The target is XisI, a bacterial protein, and the sequence used may represent one domain of it. The site considered here includes a largely acidic stretch around a tryptophan and a second, more hydrophobic stretch that runs from a strand through a loop into a helix.

Target sequence: MDRLDLYRDLIQQVLSEFADWANSSPSQESEMICLFDEKRDHYLVLRARWGEYRCMQGAQIFVRIRNGKIWIEEDWTEDGIVTDLLEAGISEEEIVLGFQPPEMRQLTDFAVI

Starting binder, a helical minibinder of 71 residues: MTEKERQELVKSIIEESPLSEEKKEEIFEAYLSGRYGHNRELRKILSSPDEEKVKEAAEIFKKWLEERAKQ

Computed backbone of the complex, before any changes:
């Protein structure tokens, strides 16, 4: 399996497992919706809250593959989705914390670009 | 640095910013929650025993707040 194909599989597995876990919690008022575009390498978990008001929607997790690396553009999970990616076997040097200013990325063990 | 000391550092940086008092409270509350990956990663950097790294992160955070105040 090609390295990027492995990353695509791992990203989709990790995000799907998060969404399944979040959707099974009885106290949750939000629905987690996975929207994956493998052609463009955009992997979104949309948080939708449905109630008497309008639906409130936002990105719970947004991950992209850019220039051969995994960019975490949004991460609103309690424990950090990067933790799950590392546990799946992806190394820190393959991950960019896209939600951080570029200068701040230099202060981490993750890739800058 | 203790967690109290980190919180005091972050609070002082926010208070020094040109943001409105409402925005300052909003940002500090988001930091204290620690529930989001954005805030968690900032807290990890500020928890480093490397004081030069903490100083650099604090300066970057100050610049980031200044940019937000222009919006």
């Amino acid at each position: 399996m090609d390295r990027l194909d492995l990353y695509r599989d791992l990203i989709q597995q990790v995000l799907s497992e998060f969404a399944d876990w979040a959707n099974s919690s009885p106290s949750q008022e939000s629905e987690m919706i996975c929207l994956f575009d493998e052609k463009r390498d955009h992997y979104l978990v949309l948080r939708a809250r449905w109630g008497e008001y309008r639906c409130m929607q936002g990105a719970q997790i947004f991950v992209r593959i850019r220039n051969g690396k995994i960019w975490i553009e949004e991460d609103w999970t309690e424990d950090g989705i990067v933790t799950d990616l590392l546990e799946a076997g992806i190394s820190e040097e393959e991950i960019v914390l896209g939600f951080q200013p570029p200068e701040m990325r230099q202060l981490t063990d993750f890739a800058v670009i | 640095m203790t967690e109290k000391e980190r919180q005091e550092l972050v609070k002082s940086i926010i208070e020094e910013s040109p943001l409105s008092e409402e925005k300052k409270e909003e940002i500090f509350e988001a930091y204290l929650s620690g529930r989001y990956g954005h805030n968690r990663e900032l807290r990890k950097i500020l928890s480093s025993p490397d004081e030069e790294k903490v100083k650099e992160a604090a300066e970057i955070f100050k610049k980031w707040l200044e940019e937000r105040a222009k919006q």

All structures and binding effects are computed, not measured. Each design is made from, and compared with, the best so far, called the current lead. Every residue numbered above 71 belongs to the target. The starting binder has no reliably predicted placement, so its contacts cannot be assigned.

Design 1, I45L/K53V/F61L, reshapes a hydrophobic side chain in binder helix 3 and replaces a charged and an aromatic residue in helix 4 with aliphatic ones. Introducing these changes decreases the predicted affinity for the target. The placement stays uncertain, and the effects of the three changes cannot be separated.

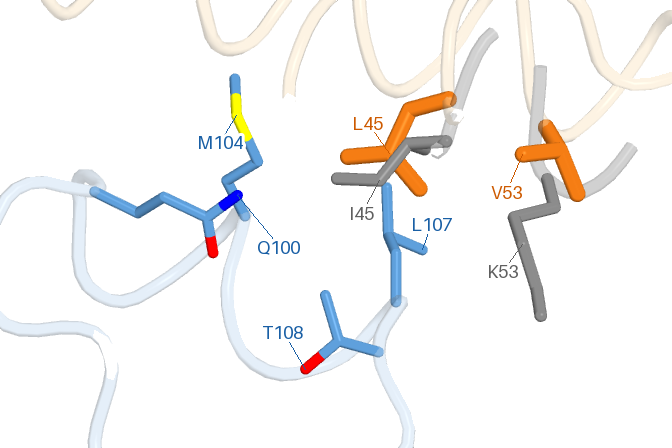
I45L and K53V near target Gln100, Met104, Leu107 and Thr108, with old side chains in gray, new ones in orange and target residues in blue. Dashes in these pictures mark polar contacts in a single prediction; the text goes by what most predictions agree on, which may be fewer bonds.

Design 2, I45S, puts a small polar residue in place of Ile45 in helix 3. The prediction is reduced binding. No dependable contacts emerge, but serine offers less nonpolar surface and favors helices less, which could cost packing within the binder or against the target.

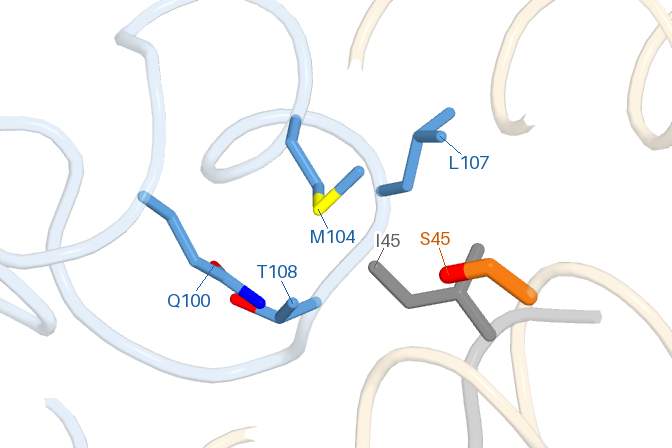
I45S with target Gln100, Met104, Leu107 and Thr108.

Design 3, A57Y, exchanges a methyl group in helix 4 for a large aromatic side chain. When introduced into this binder, it impairs modelled binding. The position may have little room for a ring, although the complex is too uncertain to show this.

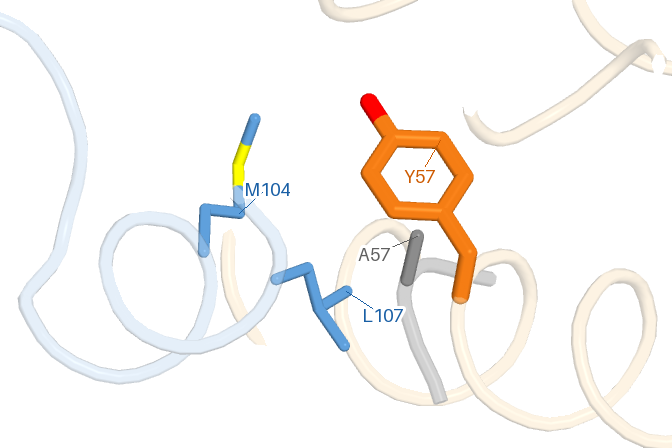
A57Y with target Met104 and Leu107.

Design 4, L42M/E56K/A57L, combines a more flexible side chain in helix 3 with a charge reversal and added bulk in helix 4. The combination seems to hurt predicted binding, and the binder again finds no definite placement. Both designs that enlarge Ala57 fare worse, though here the other changes may contribute.

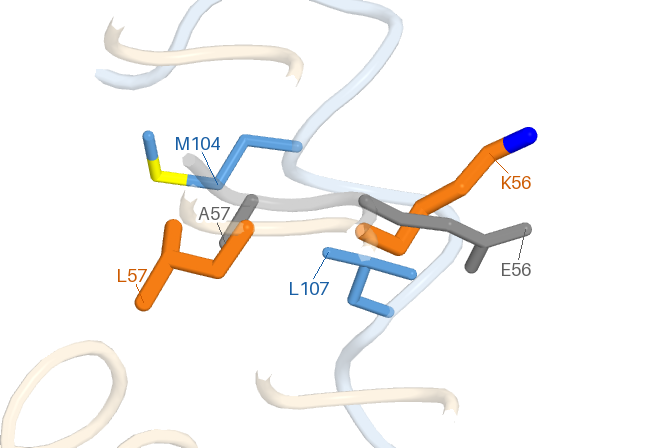
A57L and E56K with target Met104 and Leu107.

Design 5, K63R, keeps a positive charge in helix 4 but spreads it over a guanidinium group. Judged against the current lead, it confers essentially no change in computed binding. This fits a conservative exchange, and the change is not kept.

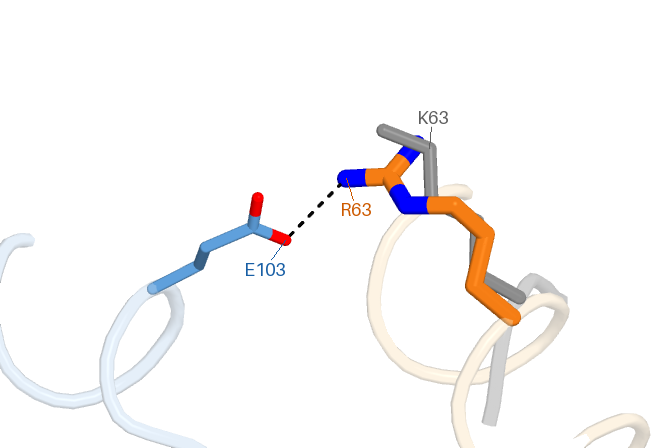
K63R with target Glu103.

Design 6, R35Q/H38Y/E41T, removes charges from the binder loop before helix 3 and from the helix itself, and replaces His38 with a larger ring. These changes make predicted binding weaker. Without a trustworthy arrangement of the two chains, the cause is unclear.

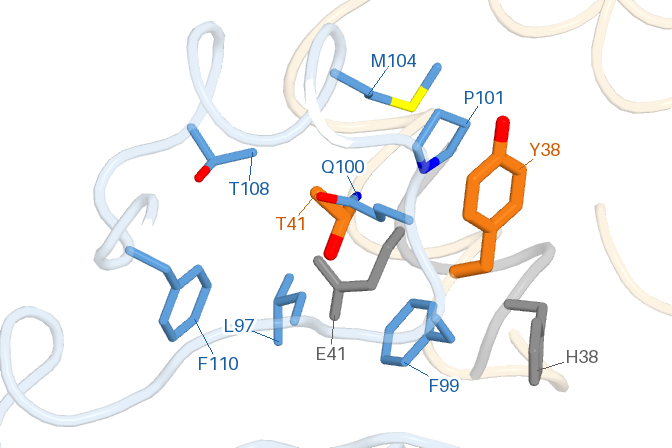
E41T and H38Y with target residues including Leu97, Phe99, Pro101 and Met104.

Design 7, E41K/I45M/K63R, reverses the charge of Glu41, replaces branched Ile45 with a linear side chain and repeats the exchange at position 63. Introducing the set lowers the expected affinity, and the placement remains unresolved. Since K63R alone is about neutral, the helix 3 changes are the likelier cause. The starting binder is still the current lead.

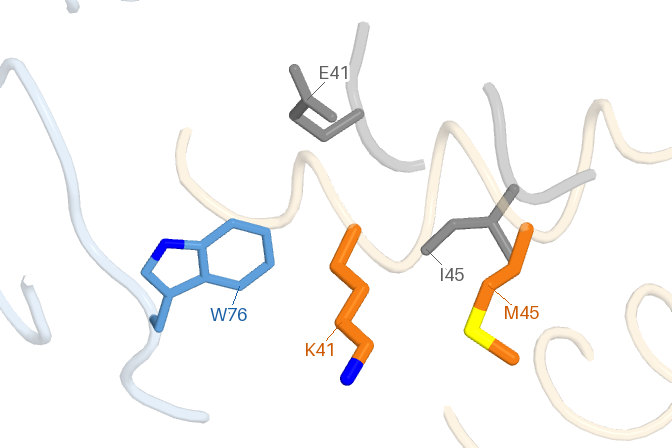
E41K and I45M with target Trp76, the old binder superimposed on the new pose.

Design 8, N39Y, replaces a small polar amide early in helix 3 with an aromatic ring. The prediction is enhanced binding, and this design becomes the current lead. The binder now takes a defined position, in which Tyr39 only grazes target Trp76. So light a contact hardly explains the gain. Tyrosine may offer the indole a better nonpolar neighbor, or may support the helix better than asparagine does.

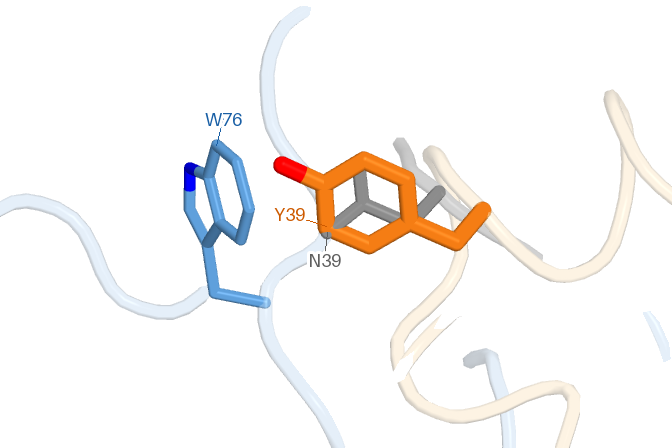
N39Y with target Trp76.

Design 9, E41D/I60V, shortens two side chains by one carbon each. In the current lead, Glu41 lies against target Leu97 and Phe99, while Ile60 in helix 4 meets Pro101, Glu103 and Met104. When introduced together, the changes severely impair predicted binding, and the defined placement is lost. Charge and hydrophobic character are preserved, so reach may matter at one or both positions. Aspartate is also less favorable in a helix.

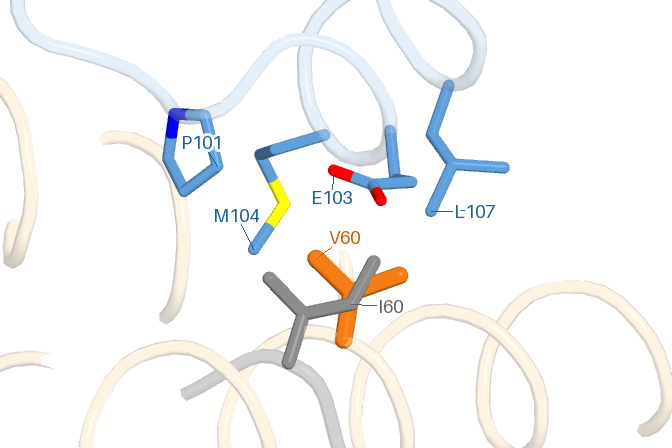
I60V with target Pro101, Glu103, Met104 and Leu107.

Design 10, H38P, alters the first turn of helix 3, where His38 rests on target Trp76 and Phe99. The change seems to do almost nothing to modelled binding and is not adopted. Pro38 retains only the contact with Phe99. Nearby, binder Arg40 gains a salt bridge to target Asp75 and moves its hydrogen bond from the backbone of Asp79 to that of Thr77. Proline is often tolerated at the start of a helix, and the gains and losses may cancel.

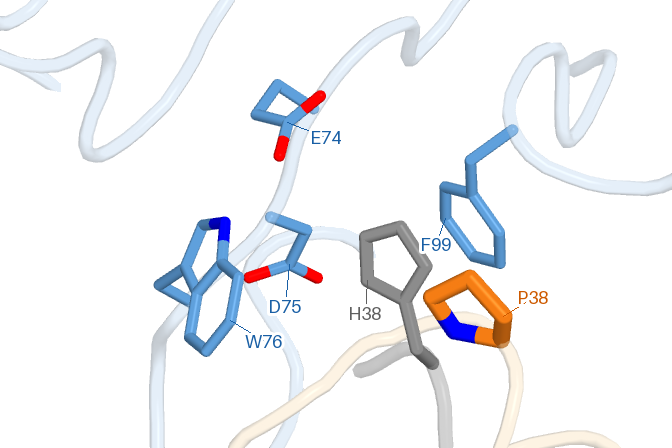
H38P with target Glu74, Asp75, Trp76 and Phe99.

Design 11, H38P/E56K, pairs the same replacement of His38 with a charge reversal at Glu56, a helix 4 residue that touches target Leu107. Judged against the current lead, the pair confers improved predicted binding, and both changes are carried forward. Pro38 and Arg40 behave as in design 10, Lys56 still touches Leu107, and binder Lys63 gains a salt bridge to target Glu103. The comparison with H38P alone points to E56K, at least alongside proline. A more positive helix 4 plausibly suits this acidic target, although E56K does not rescue the different combination in design 4.

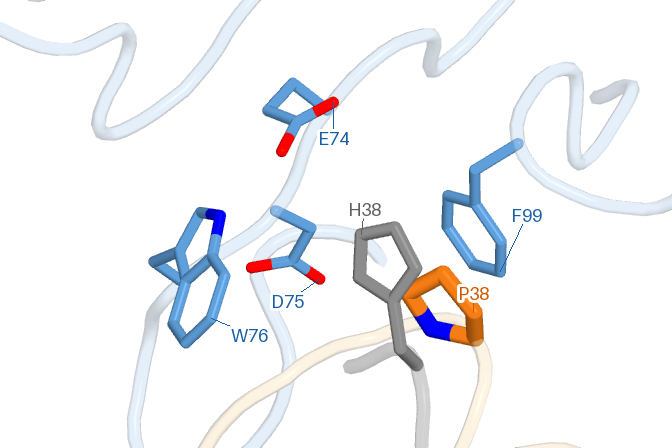
H38P in design 11, with target Glu74, Asp75, Trp76 and Phe99.

Design 12, Y36F/K53Y, removes the hydroxyl from loop residue Tyr36, which lies against target Trp76, and puts a ring in place of Lys53, which contacts Leu107 from helix 4. The pair makes computed binding much weaker, and the binder can no longer be placed with confidence. The hydroxyl may help position the loop, or tyrosine may fit poorly where a flexible, positive lysine sits. This design cannot distinguish the two.

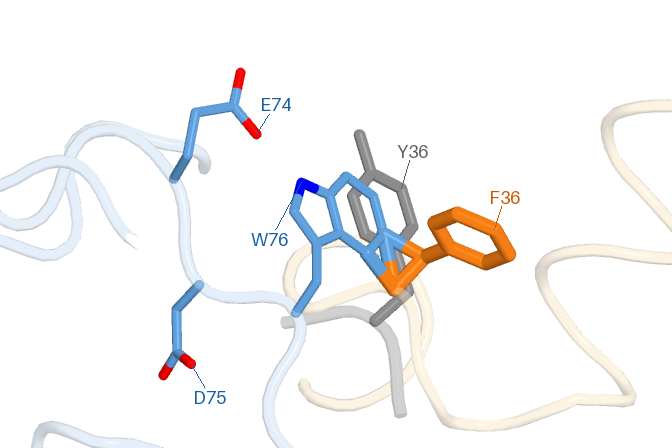
Y36F with target Glu74, Asp75 and Trp76.

Design 13 is I13V/S33G/R40K. Ile13 in helix 1 and Ser33 in helix 2 make no persistent contact with the target, whereas Arg40 pairs with Asp75, hydrogen-bonds to the Thr77 backbone and lies against Asp79. Introducing these changes greatly increases the predicted affinity, and all three pass into the current lead. Val13 and Gly33 stay off the interface, Lys40 keeps only the Asp79 contact, and the bridge from binder Lys63 to Glu103 disappears. Binder Tyr36, however, now rests on target Thr77 and forms main-chain hydrogen bonds with the backbones of Thr77 and Glu78. Flexibility at Gly33 or a slimmer side chain at position 40 may let the two loops settle together, but no single change can be credited.

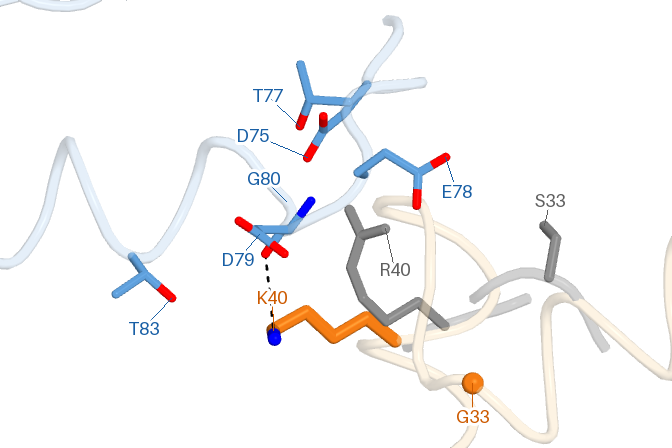
R40K and S33G with target residues including Asp75, Thr77, Glu78 and Asp79.

Design 14 is G34H/K40H/F61Y. Gly34 in the binder loop brushes target Glu78, Lys40 lies against Asp79, and Phe61 in helix 4 just reaches Met104. The prediction is sharply reduced binding. His34 and Tyr61 keep the same faint contacts, while His40 only skims Asp79 and Thr83. A shorter, mostly neutral histidine is probably a poorer partner for aspartate than lysine is, and losing glycine may also strain the loop.

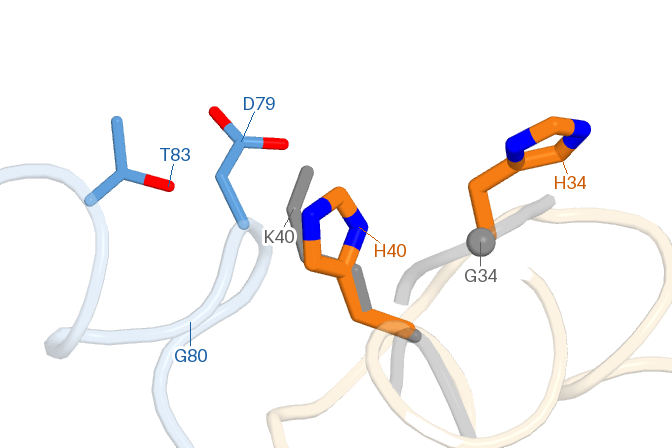
K40H and G34H with target Asp79, Gly80 and Thr83.

Design 15, Y39A/E41R, removes the ring of Tyr39, which now sits against target Trp76, and reverses the charge of Glu41 beside Leu97 and Phe99. When introduced into this binder, the pair greatly impairs modelled binding and leaves no reliable placement. Loss of the aromatic contact is a plausible cause, given the benefit of N39Y alone. Arginine may add to the damage, since every design that replaces Glu41 fares worse, though always with other changes present.

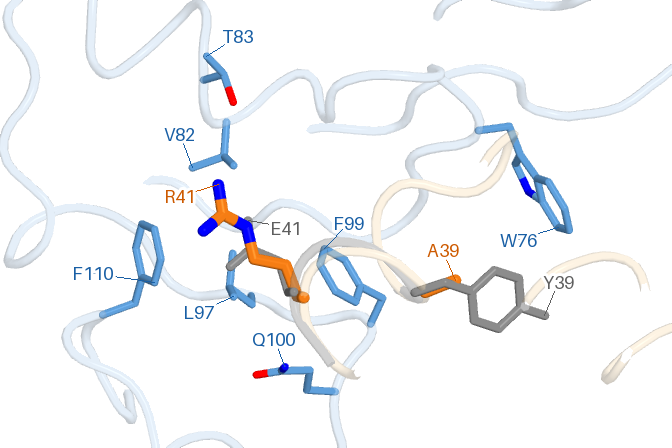
E41R and Y39A with target residues including Trp76, Leu97 and Phe99.

Design 16 is G34R/G37F/R68I. Gly34 lightly contacts target Glu78, Gly37 at the start of helix 3 shares a backbone hydrogen bond with Asp75, and Arg68 in helix 4 grazes Trp76. The changes seem to hurt predicted binding badly. Arg34 and Ile68 have no lasting target contact, and Phe37 loses the hydrogen bond and merely brushes Thr77 and Glu78. Binder Tyr36 gives up its packing against Thr77 and its backbone bond to Glu78, and Lys40 leaves Asp79. A new hydrogen bond from binder Lys53 to the Leu107 backbone does not compensate. Bulk in place of the glycines probably pushes the two main chains apart.

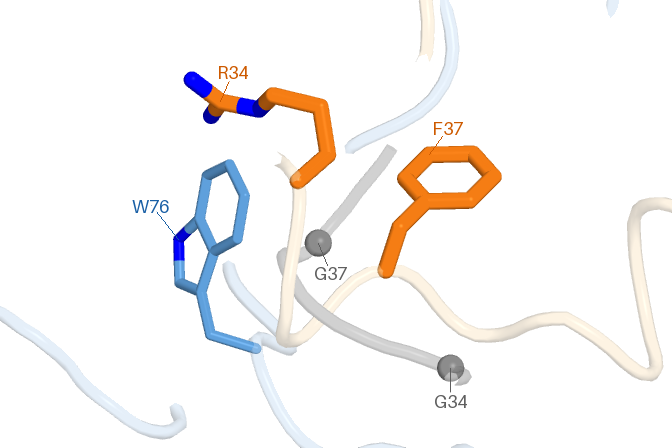
G37F and G34R with target Trp76, the old binder superimposed on the new pose.

The best binder overall is design 13, which carries I13V/S33G/H38P/N39Y/R40K/E56K. It is predicted to bind far better than the starting binder, and its interface is modelled with confidence.

Final sequence: MTEKERQELVKSVIEESPLSEEKKEEIFEAYLGGRYGPYKELRKILSSPDEEKVKKAAEIFKKWLEERAKQ

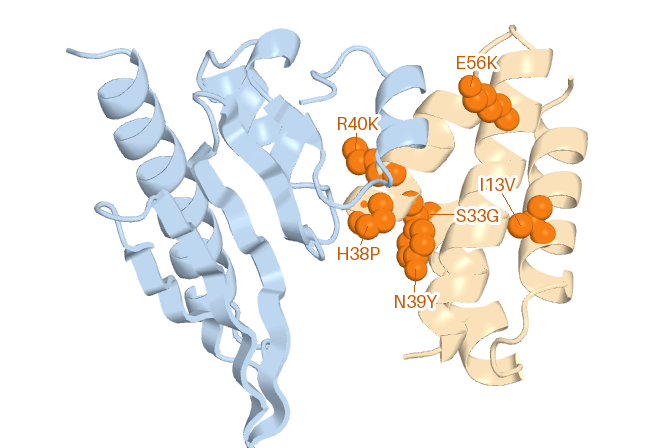
The whole final complex, with the target in pale blue, the binder in pale orange and side chains that differ from the start as orange spheres.

The predictions favor a binder whose loop and adjoining helix lie close along target Asp75 to Asp79. Binder Tyr36 and Gly37 supply backbone hydrogen bonds, and the rings of Tyr36, Pro38 and Tyr39 gather around target Trp76. Of these, tyrosine at position 39 has the most direct support. Long, positive side chains, Arg35 and Lys40, lie against target Glu78 and Asp79, although close backbone pairing appears to count for more than salt bridges.

On the hydrophobic part of the site, the predictions favor side chains with enough nonpolar length to reach the surface. Binder Glu41 covers target Leu97 and Phe99, while Leu42, Ile45, Ile60 and Trp64 together cover Pro101, Met104, Leu107 and Thr108. Binder Lys53 and Lys56 also meet Leu107, combining aliphatic stems with positive charge. The changes to avoid, mostly inferred from combinations, are bulk at Gly34, Gly37 or Ala57, loss of the Tyr39 ring, histidine at position 40, replacement of Glu41, a small polar residue at position 45, shortening of Ile60, and the Y36F/K53Y pair.